Sequence changes in a minibinder against a phage tail assembly protein

The target is a phage tail assembly protein, possibly a single domain of it.

Target sequence: MSHQIQIYRSIPLQFPIKDGEGKDITELKIRRAKVADIKQMSNFKGTDADKEIYMLSLLTGLVPEDFDAMDIADYAKVQAALADMQKGK

Starting binder sequence, the first parent sequence: SMTLESVRDEFSRYYRELVDLLEKGASSEEKKKVLKEAWRAYDKGSDFYDELIKRGEDKEKLDDLFIALTLLKYFLKFLERNVEKMEQ

Here is the predicted structure of the unmutated complex.
């Protein structure tokens, strides 16, 4: 029961970003959201933008600062890809 | 009639359309028009969710729709913030 396979989608960034160590991030790997992730987002203190970025950091393993540097079109594609992953079978 | 699948299909179309508009640098007017339509789709989906709760719908289906609604809401809020910046 503790063994679980996580499905990840790779999303290439049109405009690479730098992590906190100056390393290039050229793609994201993101897993499906669960209700628990939505609850964590809702409980996070901040603006709606802060809450969403926090949730995306949970799903990607990136830190919120990485999303602050992301191009708007890339950010929108990440959101769209996540929504597409949430569609049923 | 409205189904979980039809709601998700409508949401998918708005994601695709809005991402396309962003990538091609469409006018703020064009983005606002589609955004308004997407909010109507969100409202219809939200009403459907409330109806499914009243019917005692399956928890898995309710959770799936809850996630879909939440994701779309935050996506549309994100676009609103950016469209208004371009208008100012």
């Amino acid at each position: 029961m503790s063994h679980q396979i996580q499905i990840y989608r790779s999303i290439p960034l049109q405009f690479p970003i730098k992590d906190g160590e100056g390393k290039d991030i050229t793609e994201l790997k993101i897993r499906r959201a669960k209700v628990a992730d939505i609850k964590q987002m809702s409980n996070f203190k901040g603006t709606d933008a802060d809450k969403e970025i926090y949730m995306l950091s949970l799903l990607t393993g990136l830190v919120p600062e990485d999303f602050d540097a992301m191009d708007i079109a890339d950010y929108a594609k990440v959101q769209a890809a996540l929504a597409d992953m949430q569609k049923g079978k | 009639s409205m189904t979980l699948e039809s709601v998700r299909d409508e949401f998918s179309r708005y994601y695709r359309e809005l991402v396309d508009l962003l990538e091609k640098g469409a006018s703020s007017e064009e983005k606002k028009k589609v955004l308004k339509e997407a909010w109507r789709a969100y409202d219809k989906g939200s009403d459907f969710y409330d109806e499914l709760i009243k019917r005692g719908e399956d928890k898995e289906k309710l959770d799936d729709l809850f996630i879909a609604l939440t994701l779309l809401k935050y996506f549309l809020k994100f676009l609103e913030r950016n469209v208004e910046k371009m208008e100012q």

All structures and binding outcomes described here are computed by a structure prediction model, not measured.

1. The first candidate carries I67E + K77R, both on helix 3 of the binder, and is predicted to be strongly damaged relative to the parent sequence. In the parent sequence, binder I67 lies against target K34, V35 and Q86, while binder K77 contacts target D48 and forms a salt bridge with it. The model no longer places the candidate reliably on the target, so its new contacts cannot be read. A likely reason is that glutamate puts a charge where a greasy side chain met V35; K77R keeps its positive charge, but its own effect is not isolated.

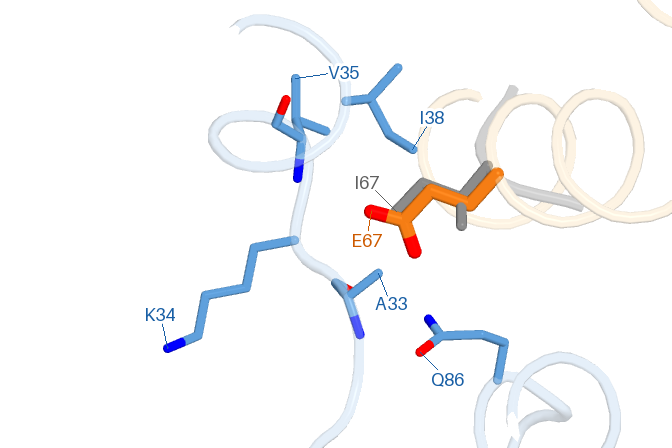
Close-up of I67E, laid onto the earlier design's pose, with the old side chain in gray, the new one in orange and target residues A33, K34, V35, I38 and Q86 in blue. Throughout, dashed lines are the polar contacts of just the one model drawn; the text counts only contacts that most of the models share.

2. L22F + L71V changes one residue on helix 1 and one on helix 3, and the candidate scores far below the parent sequence in predicted binding. Before the change, binder L22 makes only marginal contact with target A73's neighbor A76, whereas binder L71 rests against target L82. Afterward the modelled placement is too uncertain to show what either new side chain does. Both changes keep the surface hydrophobic, so a mismatch in size is the probable problem, though the pair does not reveal which residue is responsible.

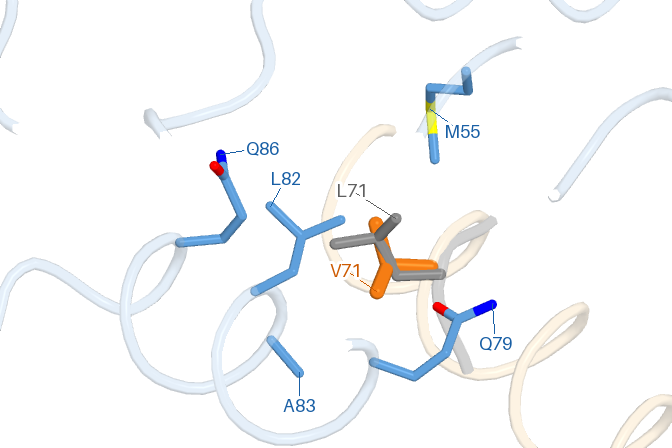
Close-up of L71V with target residues M55, Q79, L82, A83 and Q86.

3. With D63N + F78R, both on helix 3, the candidate is a far poorer predicted binder than the parent sequence. Binder D63 touches target V35, and binder F78 covers a wider patch made of target I72, Y75, A76 and Q79. Neither replacement has a dependable position in the model. Arginine probably suits the F78 site badly, since it brings a charge to a largely nonpolar patch. D63N removes a charge at the same time, and its share of the loss remains unknown.

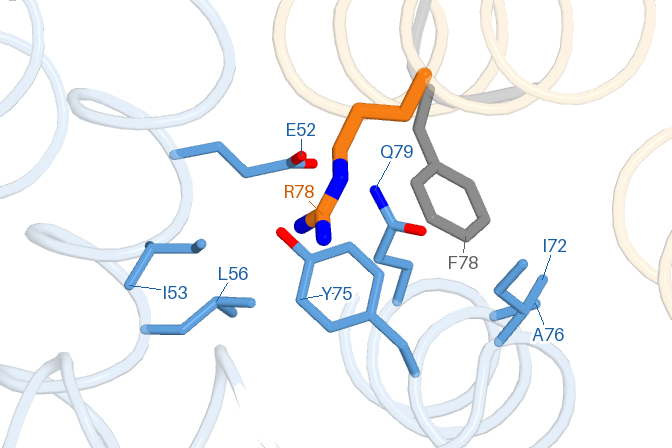
Close-up of F78R, laid onto the earlier design's pose, with target residues E52, I53, L56, I72, Y75, A76 and Q79.

4. The next candidate combines R8Y + Y15I on helix 1, with a large predicted loss against the parent sequence. Binder Y8 keeps the contact that R8 made with target K87 and adds target G88. Binder I15 still meets target A80 but gives up the A83 contact of Y15. Elsewhere, binder L71 gains target M55, and the salt bridge between binder E23 and target K77 disappears. The smaller isoleucine may cover the alanine surface less fully, but the two changes cannot be separated.

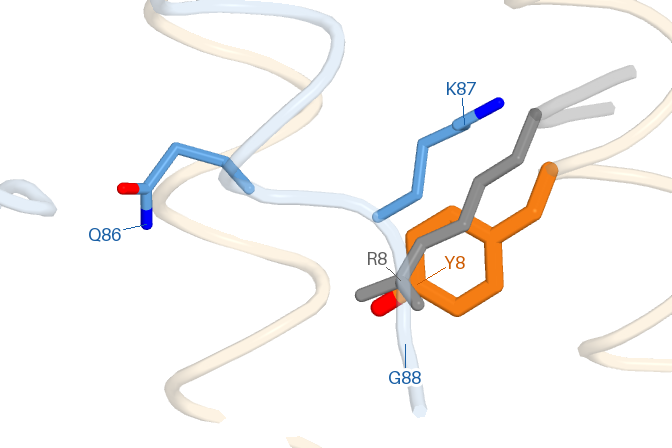
Close-up of R8Y with target residues Q86, K87 and G88.

5. Y74K + K77E, on helix 3, is predicted to be severely damaging. In the parent sequence, binder Y74 contacts target M41, D48 and E52, and binder K77 pairs with target D48. The candidate has no trustworthy modelled placement, so no replacement contacts can be described. Charge offers a plausible explanation at position 77, where glutamate would face the like-charged D48. Lysine at 74 gives up an aromatic ring but could still suit the acidic neighbors, so its contribution is unclear.

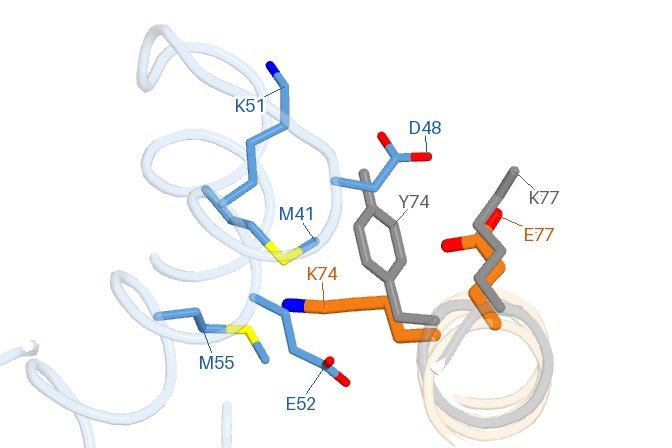
Close-up of Y74K and K77E, laid onto the earlier design's pose, with target residues M41, D48, K51, E52 and M55.

6. I67L + Y74F makes two conservative changes on helix 3, yet the candidate scores far below the parent sequence in the prediction. Binder F74 retains every contact of Y74: target M41, D48 and E52. Binder L67 keeps target Q86 and reaches I38, but loses K34 and V35. Nearby, binder D63 loses V35, and both F66 and T70 lose I38. The altered shape of the side chain at 67 may disturb this corner, although losing the tyrosine hydroxyl at 74 could also matter.

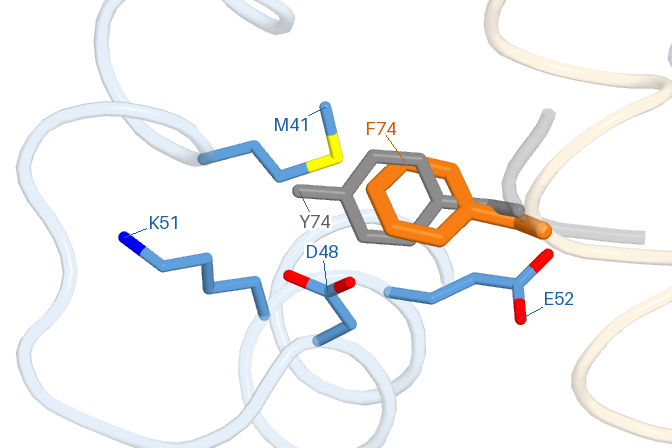
Close-up of Y74F with target residues M41, D48, K51 and E52.

7. For I67V + N82S, again on helix 3, the predicted loss is large. Binder V67 stays against target V35 and Q86 but no longer touches K34, as might be expected of a shorter side chain. Binder S82 holds the I72 contact that N82 made, while binder F78 loses target A76. These are modest differences beside so large a drop, and the contacts do not fully explain it or assign it to one change.

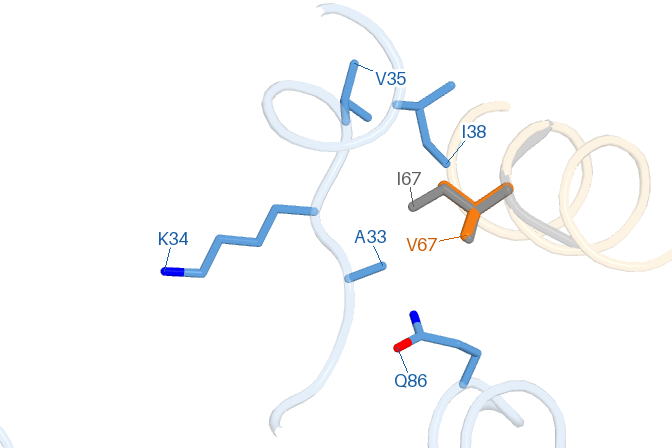
Close-up of I67V with target residues A33, K34, V35, I38 and Q86.

8. E23D + F75Q, with one change on helix 1 and one on helix 3, is a much poorer predicted binder than the parent sequence. Binder E23 forms a salt bridge with target K77, and binder F75 lies over target A76 and Q79. In the candidate, neither new side chain is positioned with confidence. Aspartate preserves the negative charge, whereas glutamine replaces an aromatic ring with a polar group; the second change is therefore the more likely source of trouble, but this pair does not prove it.

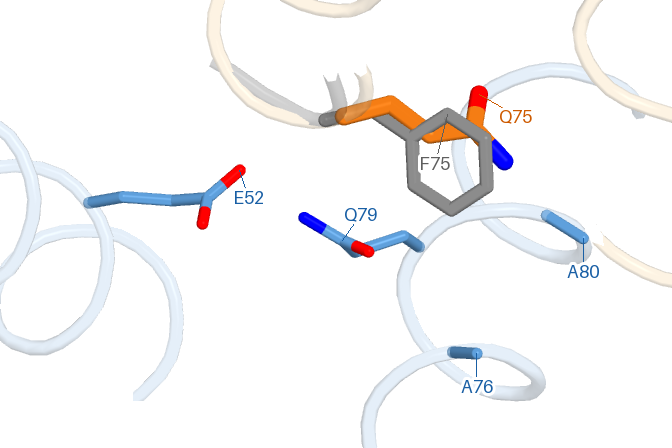
Close-up of F75Q with target residues E52, A76, Q79 and A80.

9. R8Q + Y15M, on helix 1, is predicted to be advantageous: the candidate scores above the parent sequence and replaces it, so both changes are carried forward. The side chain of binder Q8 keeps contact with target K87 and adds a hydrogen bond to the backbone of Q86. Binder M15 holds target A80 and A83 and gains Q79. Binder L22 now meets A73, and L71 meets A83, although the salt bridge from binder E23 to target K77 is lost. The flexible, nonpolar methionine probably suits the alanine surface, and Q8 avoids placing a positive charge beside K87; the gain belongs to the pair.

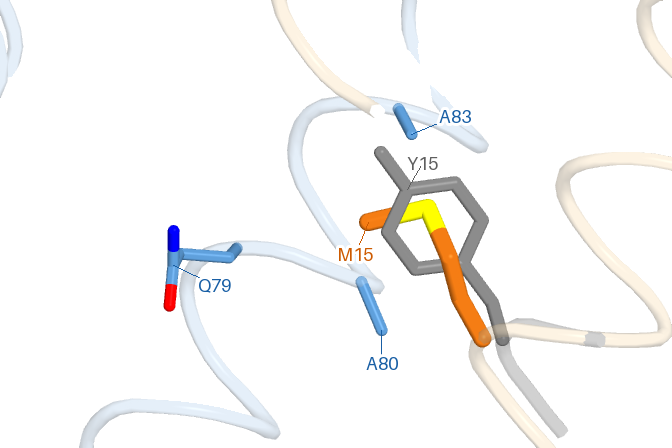
Close-up of Y15M with target residues Q79, A80 and A83.

10. Tested on the updated parent sequence, D63T + R81M on helix 3 brings a clear predicted loss. Binder T63 has only a faint contact with target V35, where D63 had a firm one. Binder R81 had rested against target A49 and formed a salt bridge with E52; M81 keeps no stable contact. Binder I67 also loses K34 and V35, while F78 gains Q79. Removing the positive charge opposite E52 is a reasonable partial explanation, but the D63 change may contribute as well.

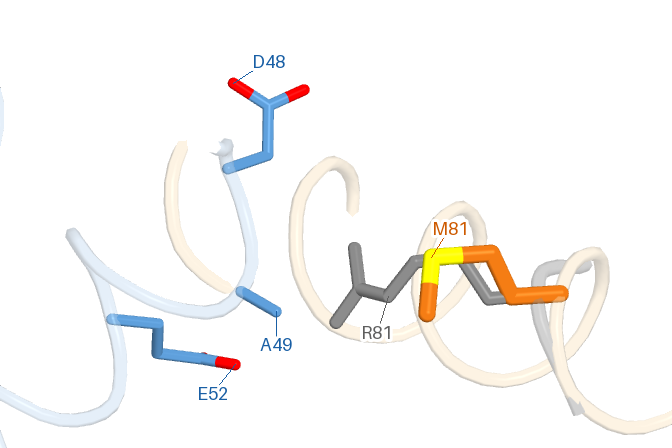
Close-up of R81M with target residues D48, A49 and E52.

11. S12L + N82H, on helices 1 and 3, gives a better predicted binder than the parent sequence. Both changes are carried forward with Q8 and M15. Binder S12 had only slight contact with target A83, D84 and K87; L12 lies firmly against all three. Binder H82 keeps the I72 contact of N82, and the salt bridge between binder E23 and target K77 returns. The larger hydrophobic side chain at 12 likely accounts for much of its added contact, but the two changes share the predicted gain.

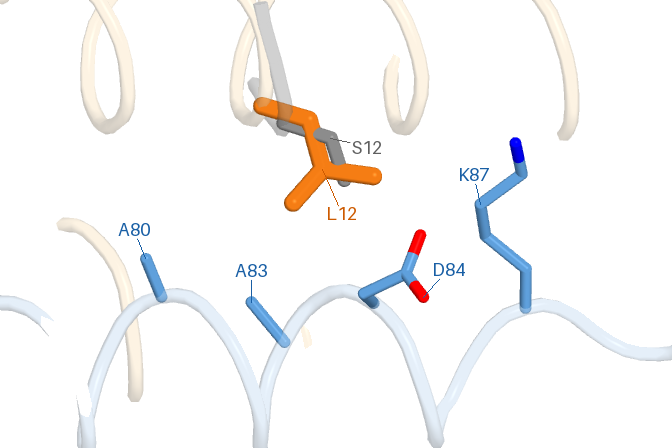
Close-up of S12L with target residues A80, A83, D84 and K87.

12. R16Y + E23D, both on helix 1, is predicted to be tolerated: the candidate scores about level with the parent sequence, which stays in place. Binder R16 forms a salt bridge with target D84; Y16 gives that up and contacts A80 instead. Binder D23 preserves the salt bridge of E23 with target K77, and binder E60 gains one with target K89. Exchanging a charge pair for nonpolar contact at 16 may roughly balance out.

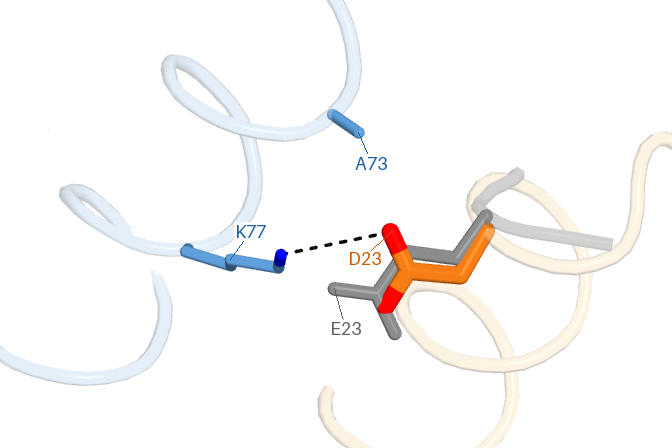
Close-up of E23D with target residues A73 and K77.

13. The candidate with F66Y + F75L on helix 3 scores below the parent sequence in predicted binding. The direct contacts survive: binder Y66 still meets target I38, and L75 still meets A76 and Q79. The differences lie elsewhere, as binder E23 loses its salt bridge with target K77, F78 exchanges A76 for A49, and R81 loses A49. Leucine lacks the broad aromatic face of phenylalanine, which may weaken the fit at 75, but the added hydroxyl at 66 is not ruled out.

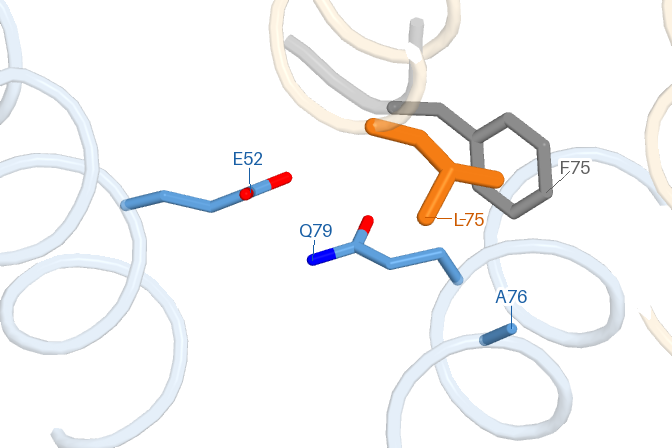
Close-up of F75L with target residues E52, A76 and Q79.

14. L12V + L22Y, on helix 1, is predicted to be highly damaging. Binder V12 retains all the target contacts of L12, namely A83, D84 and K87. Binder Y22 moves from target A73 to I72. The salt bridge from binder E23 to target K77 is lost, as is the contact of binder F78 with A76. The bulkier, more polar tyrosine may disturb its surroundings, though the shorter valine could also play a part.

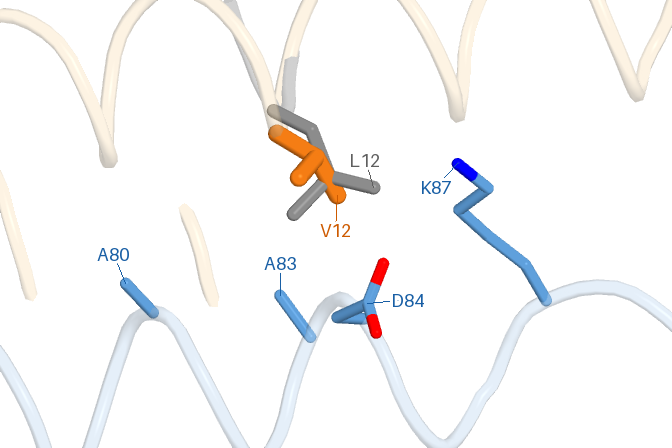
Close-up of L12V with target residues A80, A83, D84 and K87.

15. E23D + D63L, on helices 1 and 3, yields a poorer predicted binder than the parent sequence. Binder D23 again keeps the salt bridge with target K77, and L63 keeps V35. Around them, binder L12 loses K87, F66 loses I38 and I67 loses K34, while L71 gains Q86. Since E23D was tolerated alongside R16Y, suspicion falls on replacing the charged D63 with a greasy residue, but this is an inference across different pairs.

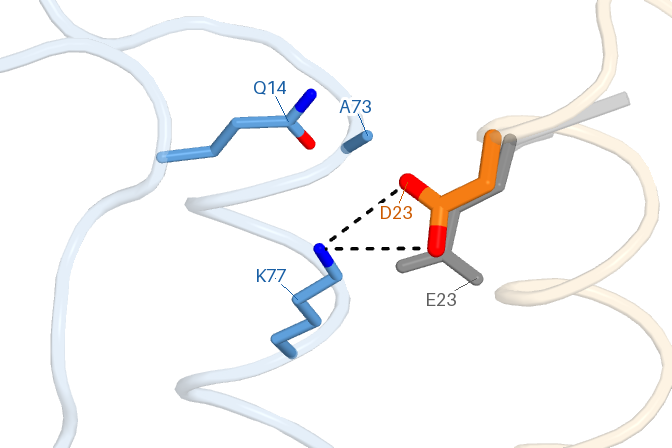
Close-up of E23D with target residues Q14, A73 and K77.

16. With L22Y + D63Y, on helices 1 and 3, the predicted loss is large. Binder Y22 again leaves target A73 for I72, while Y63 preserves the V35 contact. Binder E23 loses its salt bridge with target K77, F78 loses A76, and I67 loses V35. The first two losses also accompanied L22Y in its earlier pairing, which makes the large tyrosine at 22 a plausible cause, without clearing the change at 63.

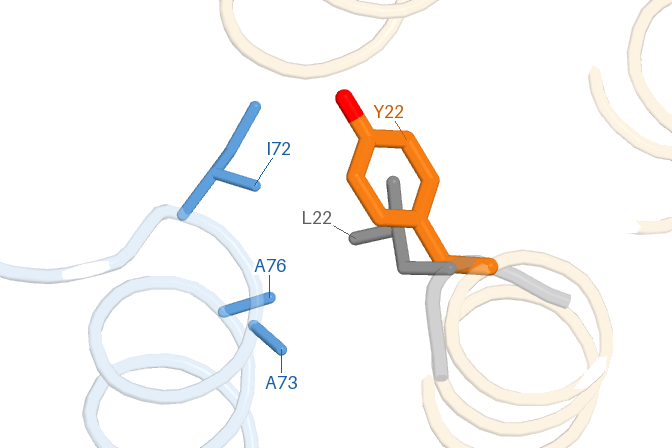
Close-up of L22Y with target residues I72, A73 and A76.

17. F66Y + F75T, on helix 3, scores below the parent sequence in the prediction. Binder Y66 keeps target I38. Binder T75 retains Q79 but loses A76, and its backbone gains a hydrogen bond to E52. Binder L12 exchanges A83 for A80, L71 loses A83, and E23 loses its salt bridge with target K77; Y74 gains K51 and L79 gains I72. The small, polar threonine probably covers less of the surface than phenylalanine, though F66Y is again present.

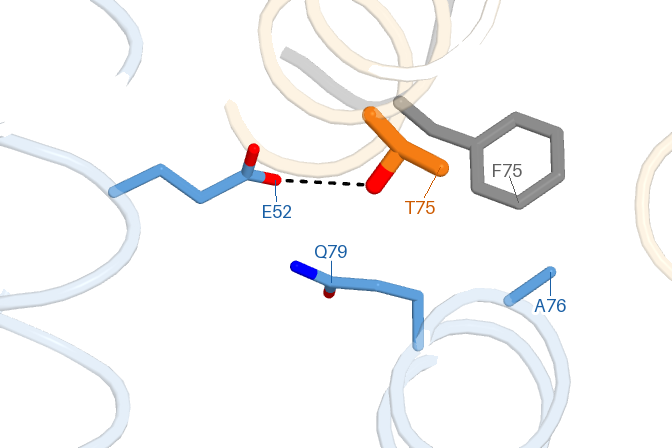
Close-up of F75T with target residues E52, A76 and Q79.

18. E23M + F78L, on helices 1 and 3, is predicted to be damaging to a plain but not extreme degree. Binder M23 replaces the salt bridge with target K77 by nonpolar contact with A73 and K77. Binder L78 holds only Y75 of the three target residues that F78 touched, losing I72 and A76, and binder R81 loses A49. The smaller, non-aromatic leucine fits this loss of coverage, but the missing charge at 23 may also count.

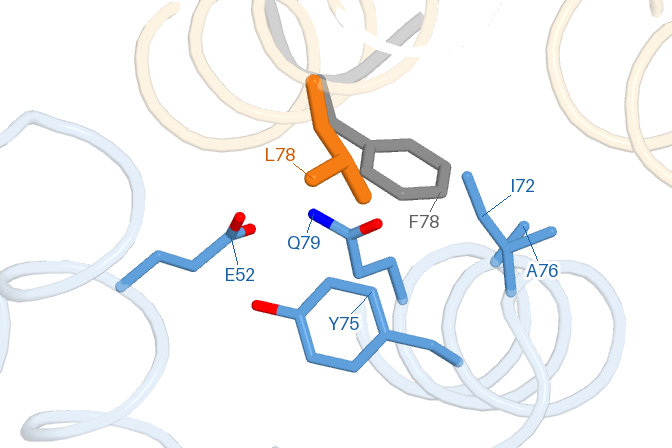
Close-up of F78L with target residues E52, I72, Y75, A76 and Q79.

19. M15T + D63M, on helices 1 and 3, leaves the candidate far below the parent sequence in predicted binding. Binder T15 keeps target A80 but loses Q79 and A83, while M63 still meets V35. Binder E23 loses its salt bridge with target K77, and I67 loses K34 and V35. New contacts from binder Y74 to K51 and F78 to A49, and a backbone hydrogen bond from F75 to E52, do not offset this in the prediction. Threonine's short side chain plausibly explains the lost coverage at 15, but not necessarily the whole drop.

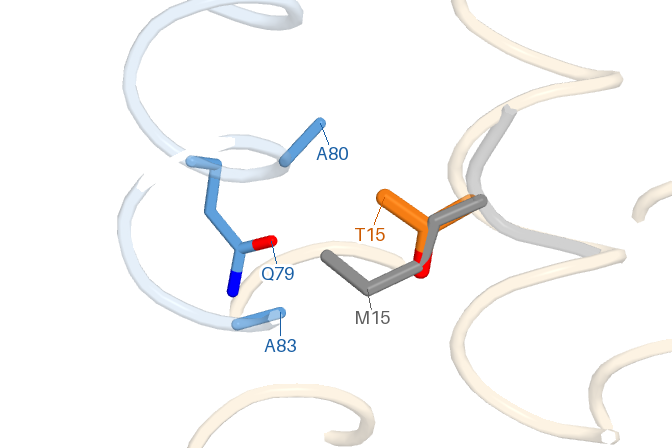
Close-up of M15T with target residues Q79, A80 and A83.

The best predicted binder overall is the parent sequence carrying R8Q, S12L, Y15M and N82H, which scores far above the starting sequence.

Final binder sequence: SMTLESVQDEFLRYMRELVDLLEKGASSEEKKKVLKEAWRAYDKGSDFYDELIKRGEDKEKLDDLFIALTLLKYFLKFLERHVEKMEQ

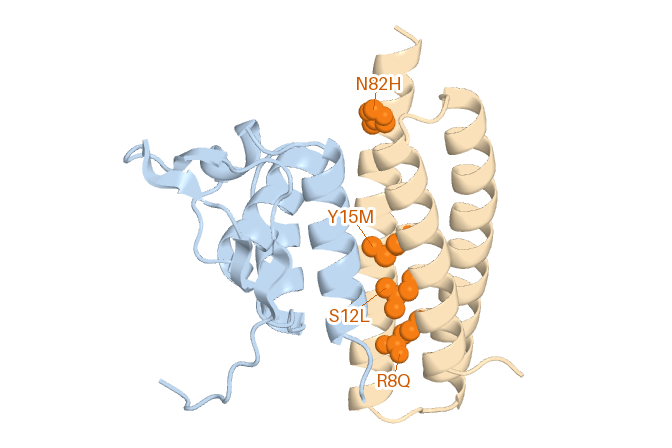
The whole final complex, with the target in pale blue, the binder in pale orange and the side chains that differ from the starting sequence shown as orange spheres.

Taken together, the predictions favor a binder that presents two helices with mostly hydrophobic contacts and a few well-placed charges. On helix 1, they favor a flexible nonpolar side chain at 15, where methionine does better than tyrosine, isoleucine or threonine in the pairs tried, and leucine at 12 and 22. Glutamine at 8 belongs to a favorable pair, while tyrosine there belongs to a damaging one. A negative charge at 23 suits target K77, and aspartate can supply it; position 16 appears more flexible.

On helix 3, isoleucine at 67 and phenylalanine at 75 and 78 look hardest to replace: every substitution tried at these sites accompanies a predicted loss. Leucine at 71 and tyrosine at 74 are also best kept on present evidence. Positive charges at 77 and 81 suit target D48 and E52 respectively, although even K77R appears in a failing pair. Aspartate at 63 is favored over all five replacements tried, yet several of those keep its V35 contact, so the reason stays open. Phenylalanine at 66 is the cautious choice, since tyrosine was tried only beside changes at 75. Histidine at 82 is supported only together with S12L.

What the predictions advise against is charge or polarity in the nonpolar patch around target I72, Y75 and A76, negative charge near D48, and the assumption that a retained contact means retained binding. Because changes came in pairs, testing them singly would be the most useful next step.